User: The target is a RelE/StbE family mRNA interferase toxin from a type II toxin-antitoxin system of Roseateles.

Target sequence: MAIRWTRGALRNLQDLLAYIAADNPGRAVTFARELKDKIECLDEFPGLGHAGRMPGTRELVLHANYRVIYRTHAGTVQVLRIQHNAMRPR

Starting nanobody, numbered sequentially: QVQLQESGGGLVQAGGSLRLSCAASGHTSGIQVVGWFRQAPGKEREFVGAIIWYDGRASYADSVKDRFTISRDNAKNTVYLEMNNLKPEDTAVYYCAATAILEGYRTRRIRTLYWGQGTQVTVSS

Here is the predicted structure of the unmutated complex.
Amino acid sequence: MAIRWTRGALRNLQDLLAYIAADNPGRAVTFARELKDKIECLDEFPGLGHAGRMPGTRELVLHANYRVIYRTHAGTVQVLRIQHNAMRPR
Amino acid sequence: QVQLQESGGGLVQAGGSLRLSCAASGHTSGIQVVGWFRQAPGKEREFVGAIIWYDGRASYADSVKDRFTISRDNAKNTVYLEMNNLKPEDTAVYYCAATAILEGYRTRRIRTLYWGQGTQVTVSS
Repeated sequence: MAIRWTRGALRNLQDLLAYIAADNPGRAVTFARELKDKIECLDEFPGLGHAGRMPGTRELVLHANYRVIYRTHAGTVQVLRIQHNAMRPR
Repeated sequence: QVQLQESGGGLVQAGGSLRLSCAASGHTSGIQVVGWFRQAPGKEREFVGAIIWYDGRASYADSVKDRFTISRDNAKNTVYLEMNNLKPEDTAVYYCAATAILEGYRTRRIRTLYWGQGTQVTVSS
């Protein structure tokens, strides 16, 4: 399946990485790569996550405090949000 | 390169159990996910379940949830599919698949999907 990032998910990623980069720019770069690598596995394994809180969504734990919310729509994986427990999605 | 070899297939009576193995070799440090798919004659290949390499979490298709278990043996680079309470509709060729990220030319990271050869599971009444 193809993966499509919504504008909201891209903003979530940018905000998350800006938060980390304020204190540790090097960690922000390596962490962004780790998150993208894990999310991109959904192209071949869209069933990898678990049922999400919202009907029709799934969630995949990316790191102890981070998860991605996504859904399968029209033969694509749509990445809807990336959440940290201490941050709210916009 | 990553190579995957399935084993453990065979003939089993309904209600029985079987354990499949998927042994990974080659550049296994780049593996991200290992999963199982199956294909019955005349049907499309379907997802059975997968295990996340870095944290050991497994997910399952609804049709096999509570009957099948996926586990990993880190020392042997092997993933297992334990199938319990088998039904005739579980009859299929079972394939192991893995996504891996390996460094390529000029340190470019390349994500590739690898497949095993498949192993036959036949469940009889």

Model: Every structure and binding outcome here is a computed prediction, with no measurement behind it.

User: Does Y54W+I110V make the starting nanobody a better or a worse predicted binder?

Model: A better one, so both swaps carry forward. In CDR2, Y54 rests against only the target's K38, while W54 also reaches L60 and L62 and hydrogen-bonds to the backbone of V61. CDR3 position 110 makes no lasting contact either way. Tryptophan's broad ring and NH donor probably suit this partly hydrophobic strand, though the swaps aren't separated.

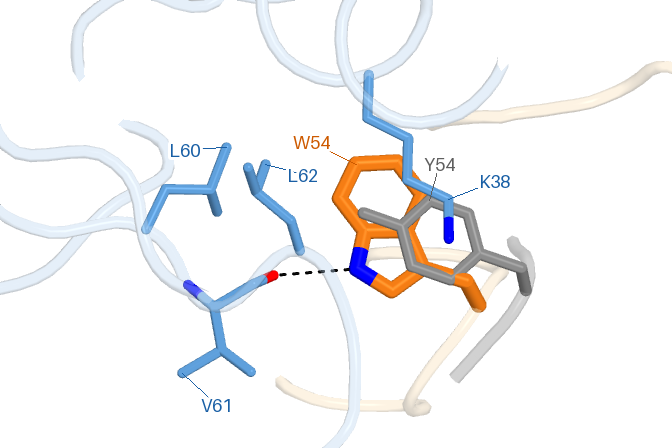
Y54W beside the target's K38, L60, V61 and L62, with the old side chain gray, the new one orange and target residues blue. Throughout, dashed lines are the polar contacts of just the one model drawn; the text counts only contacts that most of the models share.

User: Quick check on T99G+L113A: predicted gain, loss, or wash?

Model: Loss. In CDR3, T99 grazes the target's C41, E44 and F45, whereas glycine grazes only F45. A113 still meets the target's E44, as leucine does, but the binder's F47 loses contact with F45. Trimming both side chains may leave this patch underfilled.

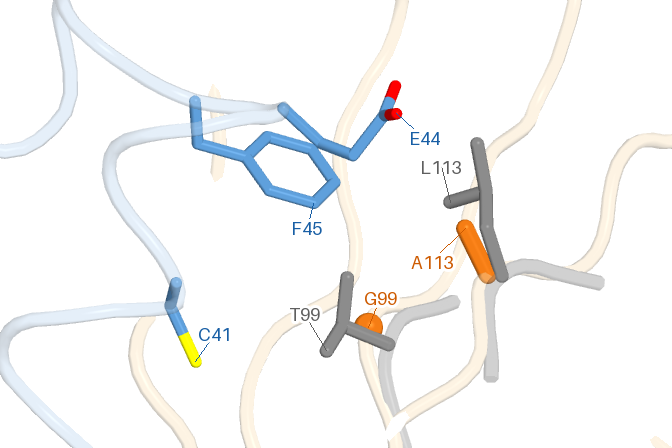
T99G and L113A with the target's C41, E44 and F45.

User: Is the I52L+R109L version predicted to bind better than the best design so far?

Model: No, it's a poorer binder. In CDR2, L52 keeps the target's L48 and adds L60, and the binder's W54 gains a backbone hydrogen bond to L62. In CDR3, however, L109 gives up arginine's salt bridge to the target's D37 and its contact with R33. That bridge may be worth more than the additions, even with the like-charged R33 nearby.

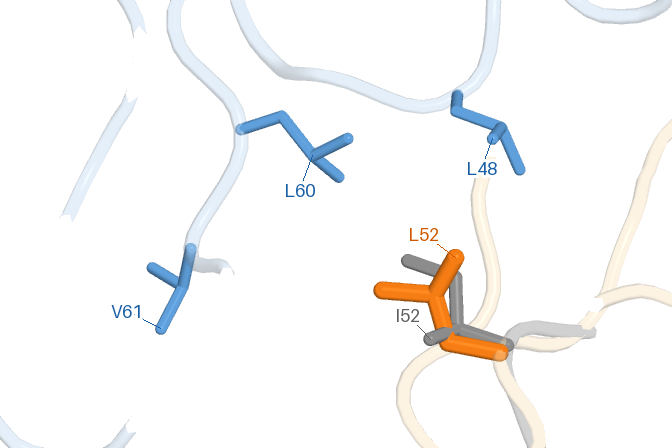
I52L with the target's L48, L60 and V61.

User: Is I52M+I101N a predicted upgrade for binding?

Model: No, it's a sideways move, and neither swap is kept. M52 extends from the target's L48 to L60, while N101 in CDR3 lies against the target's D37 just as isoleucine does. Extra reach at 52 brings no evident benefit in this pairing.

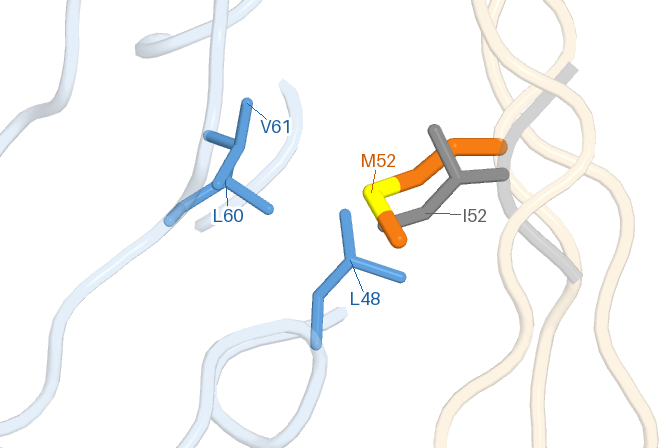
I52M with the target's L48, L60 and V61.

User: Label W54Y+D55N as gain, loss, or neutral for predicted binding.

Model: A large loss, with the nanobody docking differently. Tyrosine holds none of W54's contacts with the target's K38, L60, V61 and L62, and N55 loses aspartate's faint touch on V61. The starting design also has Y54, so removing the charge at 55 may contribute to the changed pose.

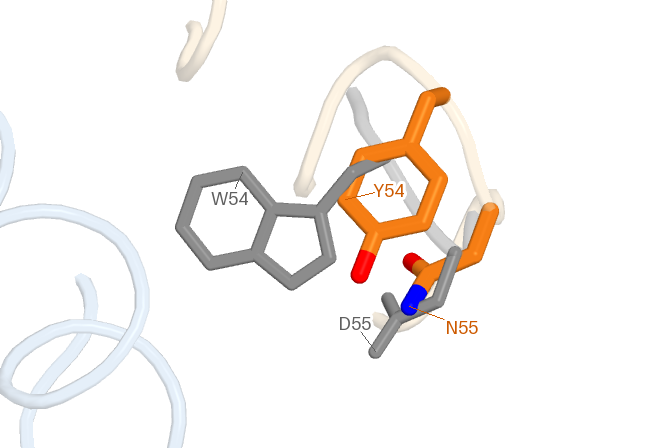
W54Y and D55N, with the earlier binder laid onto the new pose and no target residue close enough to draw.

User: Does A50F+R109Y give a better or a worse binder in the predictions?

Model: A far worse one, with no reliable docking arrangement from which to read new contacts. In the best design so far, little A50 in CDR2 sits against the target's F45, and R109 pairs with the target's D37. A phenyl ring may crowd the first site, and tyrosine cannot supply the charge for the second.

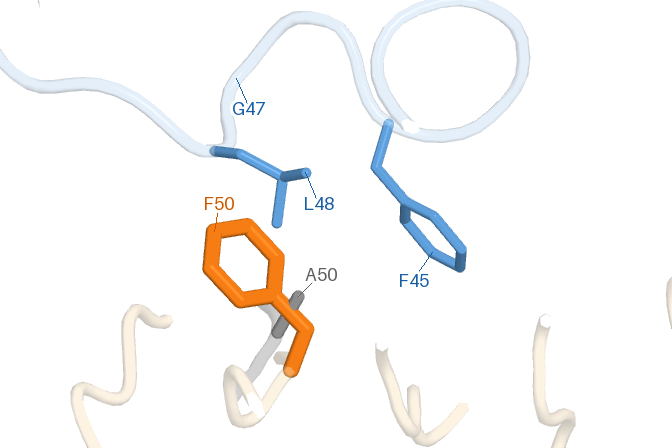
A50F with the target's F45, G47 and L48.

User: What about S59G+R111V: expected gain, loss, or wash?

Model: A heavy loss, and the model can't place the binder with confidence. S59 in CDR2 touches the target's L48 and hydrogen-bonds to its backbone. R111 in CDR3 lies along the target's E40 and forms a salt bridge with D43. The swaps remove a hydroxyl and a positive charge, and either could be responsible.

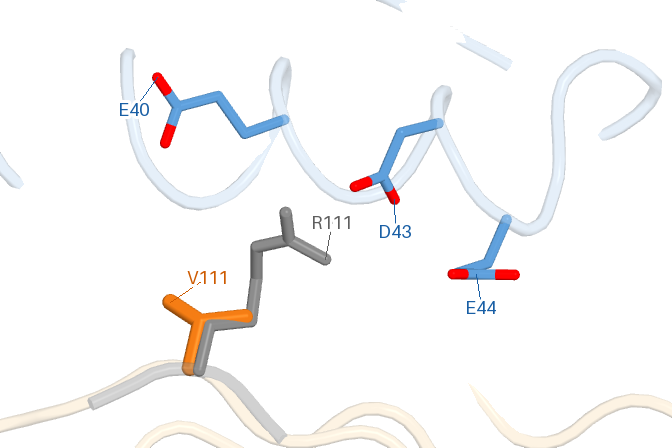
R111V laid onto the earlier design's pose, with the target's E40, D43 and E44.

User: Is the T99N+L113F version expected to outperform the best design so far?

Model: No, they're on par, so it isn't adopted. N99 presses on the target's C41 and F45, which threonine only brushes, and F113 adds the target's F45 to leucine's contact with E44. These positions seem to accept somewhat larger side chains without rewarding them.

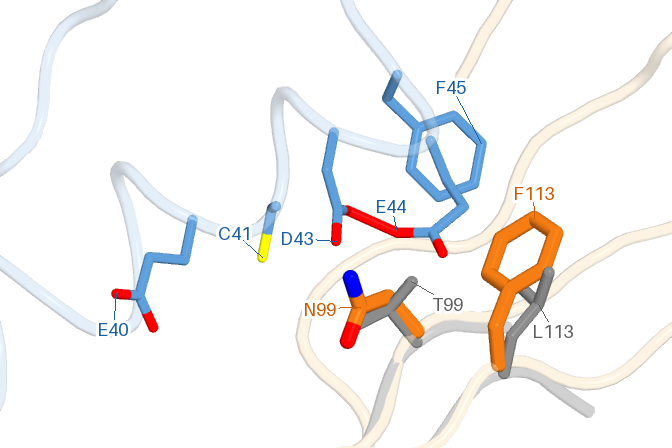
T99N and L113F with the target's E40, C41, D43, E44 and F45.

User: Would Q32Y be a predicted upgrade?

Model: No, it's a steep downgrade. In CDR1, tyrosine keeps glutamine's contact with the target's C41 and adds K38, and the binder's R111 also reaches C41. Yet the binder's V33, F47 and W54 lose the target's C41, F45 and L60, respectively. The bulky ring may be unsettling the surrounding hydrophobic fit.

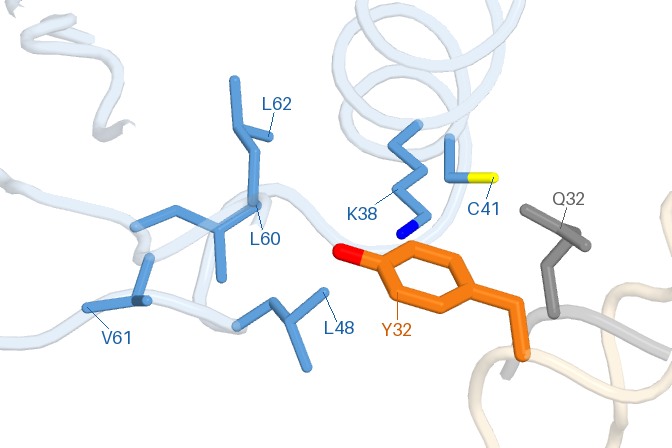
Q32Y with the target's K38, C41, L48, L60, V61 and L62.

User: How would you label G35E for modelled binding: gain, loss, or neutral?

Model: A large loss. G35 in CDR1 only skims the target's F45, while glutamate pushes against it and the pose shifts. The binder's F37 and F47 both lose F45, and its V33 loses C41, despite a new hydrogen bond from its R111 to the target's E40 backbone. Glycine probably leaves room for the target's ring, where a longer, charged side chain fits poorly.

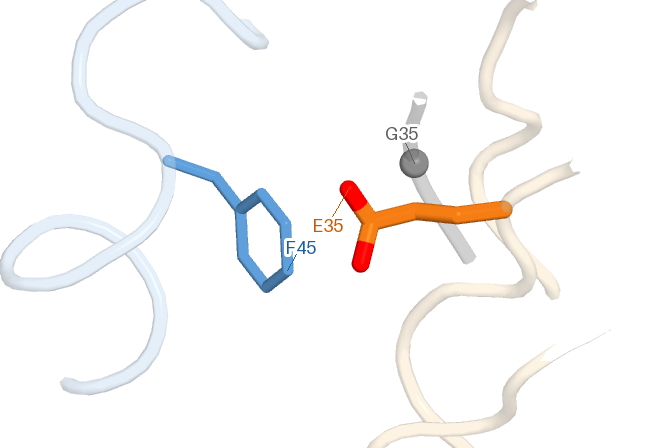
G35E with the target's F45.

User: With V33W+T99F, is the binder predicted to be better or worse?

Model: Much worse, and no dependable pose emerges. V33 in CDR1 nestles among the target's C41, F45 and L48, and T99 borders the same patch. Two large aromatics probably overfill that space, though their separate effects are unknown.

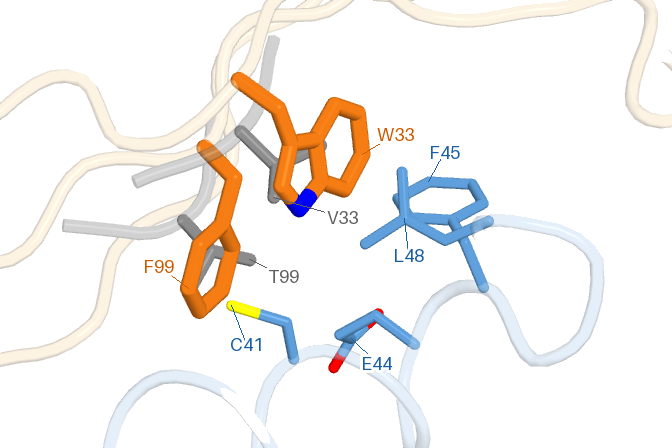
V33W and T99F with the target's C41, E44, F45 and L48.

User: And Q32L: predicted gain, loss, or wash?

Model: Gain, and it joins the best design so far. Leucine keeps glutamine's contact with the target's C41 and adds D37, while the binder's R111 gains a hydrogen bond to the target's E40 backbone. Unlike tyrosine, it costs no neighboring contacts, which suggests that a medium, nonpolar side chain suits this face of the helix.

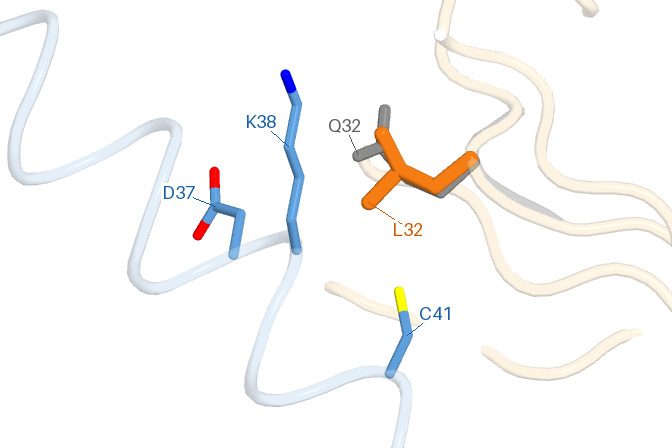
Q32L with the target's D37, K38 and C41.

User: Does the A58T+L113N version beat the best design so far in predicted binding?

Model: No, they're comparable, and the swaps are dropped. CDR2 position 58 has no stable contact before or after. N113 trades leucine's contact with the target's F45 for a hydrogen bond to E44. The binder's W115 also meets E44, and its S59 bonds to the target's G47 backbone. These additions may simply offset the lost packing.

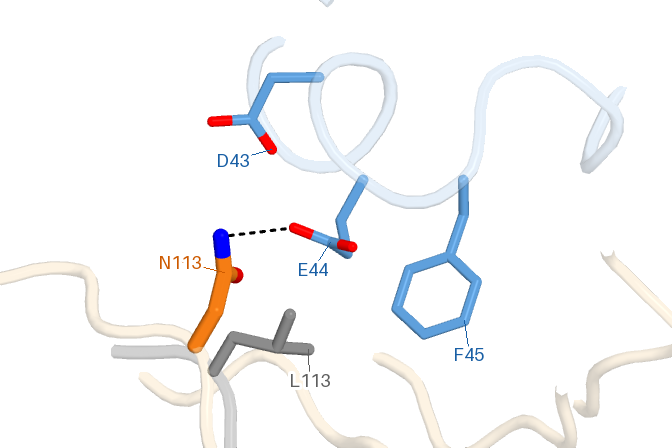
L113N with the target's D43, E44 and F45.

User: Is V34T+I52T an upgrade for expected binding?

Model: Yes, it's an upgrade, and both swaps are kept. CDR1 position 34 stays clear of the target either way. T52 retains the target's L48 but gives up L60, which isoleucine touches in the preceding best design. The binder's F47 moves from the target's F45 to G47, and its R57 picks up V61. These contacts don't clearly explain the gain or show which swap supplies it.

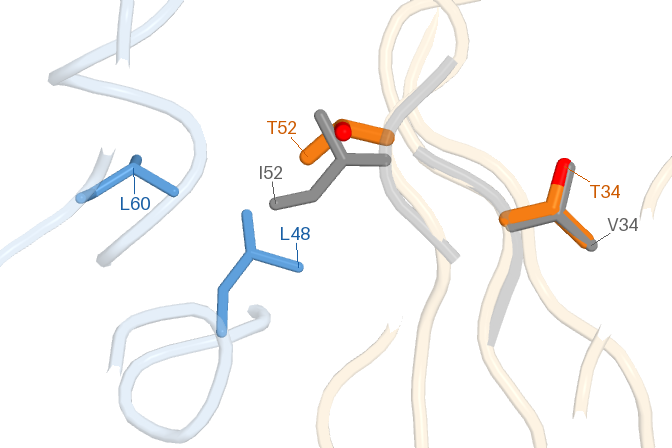
I52T and V34T with the target's L48 and L60.

User: Classify W54F+R109G as a predicted gain, loss, or neutral change.

Model: A large loss. F54 keeps the target's K38 and L62 but misses L60 and, lacking tryptophan's NH, the hydrogen bond to V61. G109 abandons the target's R33 and D37, although the binder's R108 takes over both, salt bridge included. That replacement points suspicion at position 54, but glycine could also loosen CDR3.

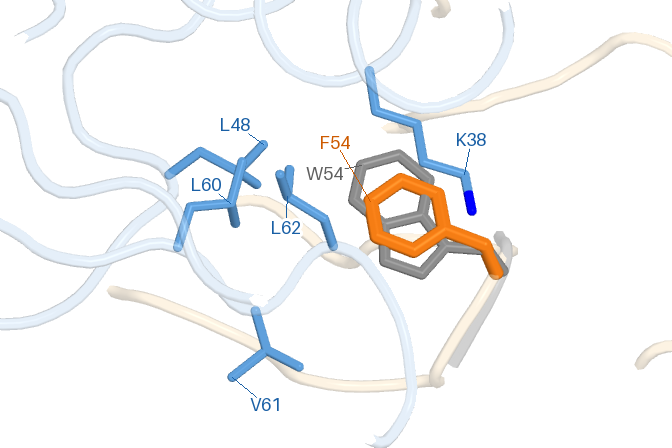
W54F with the target's K38, L48, L60, V61 and L62.

User: Does I101V make for a better or a worse modelled binder?

Model: Neither; it stays comparable, so isoleucine remains. Valine lies against the target's D37 just as isoleucine does, suggesting that the extra carbon contributes little.

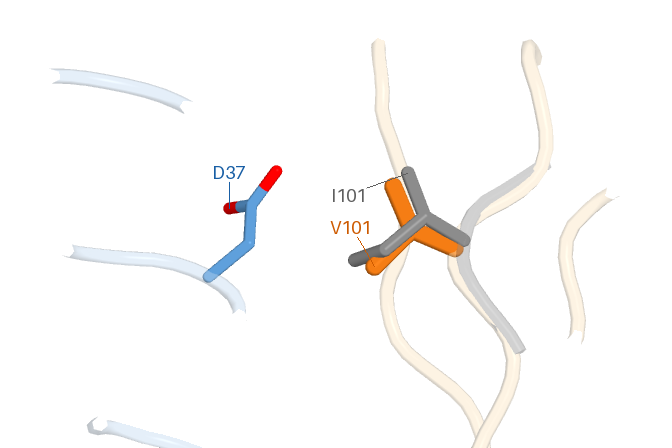
I101V with the target's D37.

User: Is T52S+D55N a gain, loss, or wash in the predictions?

Model: A severe loss, with no trustworthy pose. T52 rests on the target's L48, and D55 lightly touches the target's V61. Serine lacks threonine's methyl group, and asparagine lacks aspartate's charge. Both designs containing D55N fare very badly, hinting at a role for D55, perhaps in shaping CDR2, but it is never changed alone.

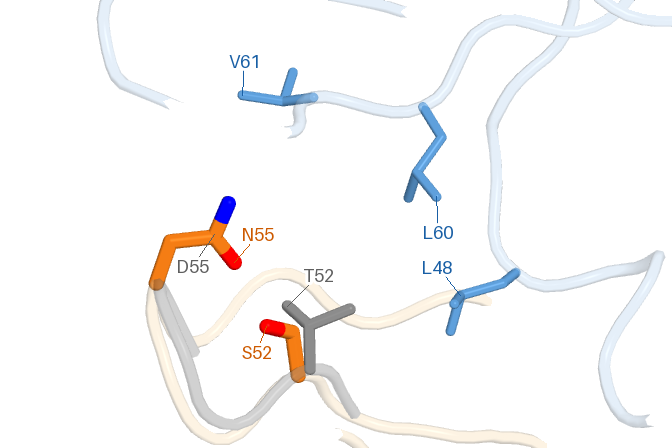
T52S and D55N laid onto the earlier design's pose, with the target's L48, L60 and V61.

User: Which design is best overall, and what does this target want from a binder?

Model: The best carries Q32L+V34T+I52T+Y54W+I110V. It is predicted to bind far better than the start, with a confidently modelled interface.

Its sequence: QVQLQESGGGLVQAGGSLRLSCAASGHTSGILVTGWFRQAPGKEREFVGAITWWDGRASYADSVKDRFTISRDNAKNTVYLEMNNLKPEDTAVYYCAATAILEGYRTRRVRTLYWGQGTQVTVSS

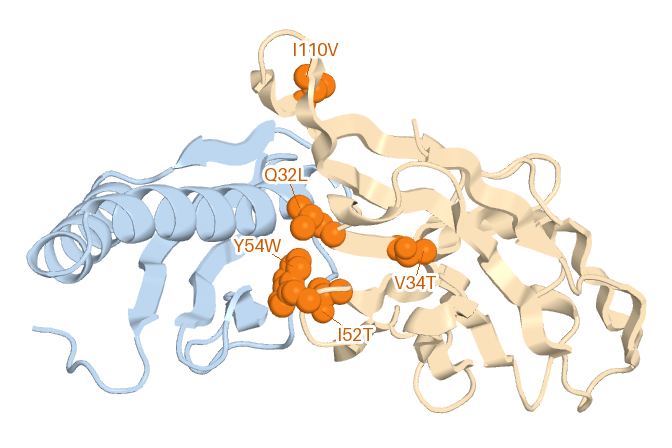
The whole final complex, with the target pale blue, the binder pale orange and side chains that differ from the start as orange spheres.

The predictions favor a close, uncrowded fit around the target's C41, F45 and L48. On the binder, that means leucine at 32, compact V33 and A50, glycine at 35, and the framework's F37 and F47 alongside. Threonine serves at 52, and S59 hydrogen-bonds to the backbone of the target's L48 and G49.

They also favor tryptophan at binder position 54, covering the target's K38, L60 and L62 and bonding to V61, and arginines at 109 and 111, paired with the target's D37 and D43. Support for these comes from paired swaps, so their individual shares are uncertain. Binder positions 99, 101 and 113 appear more tolerant.

The predictions argue against tyrosine at 32 and glutamate at 35 most directly. They also discourage aromatics at 33, 50 or 99, shrinking 99 and 113 together, and removing D55 or either interface arginine. A new contact counts for little if it disturbs those around it.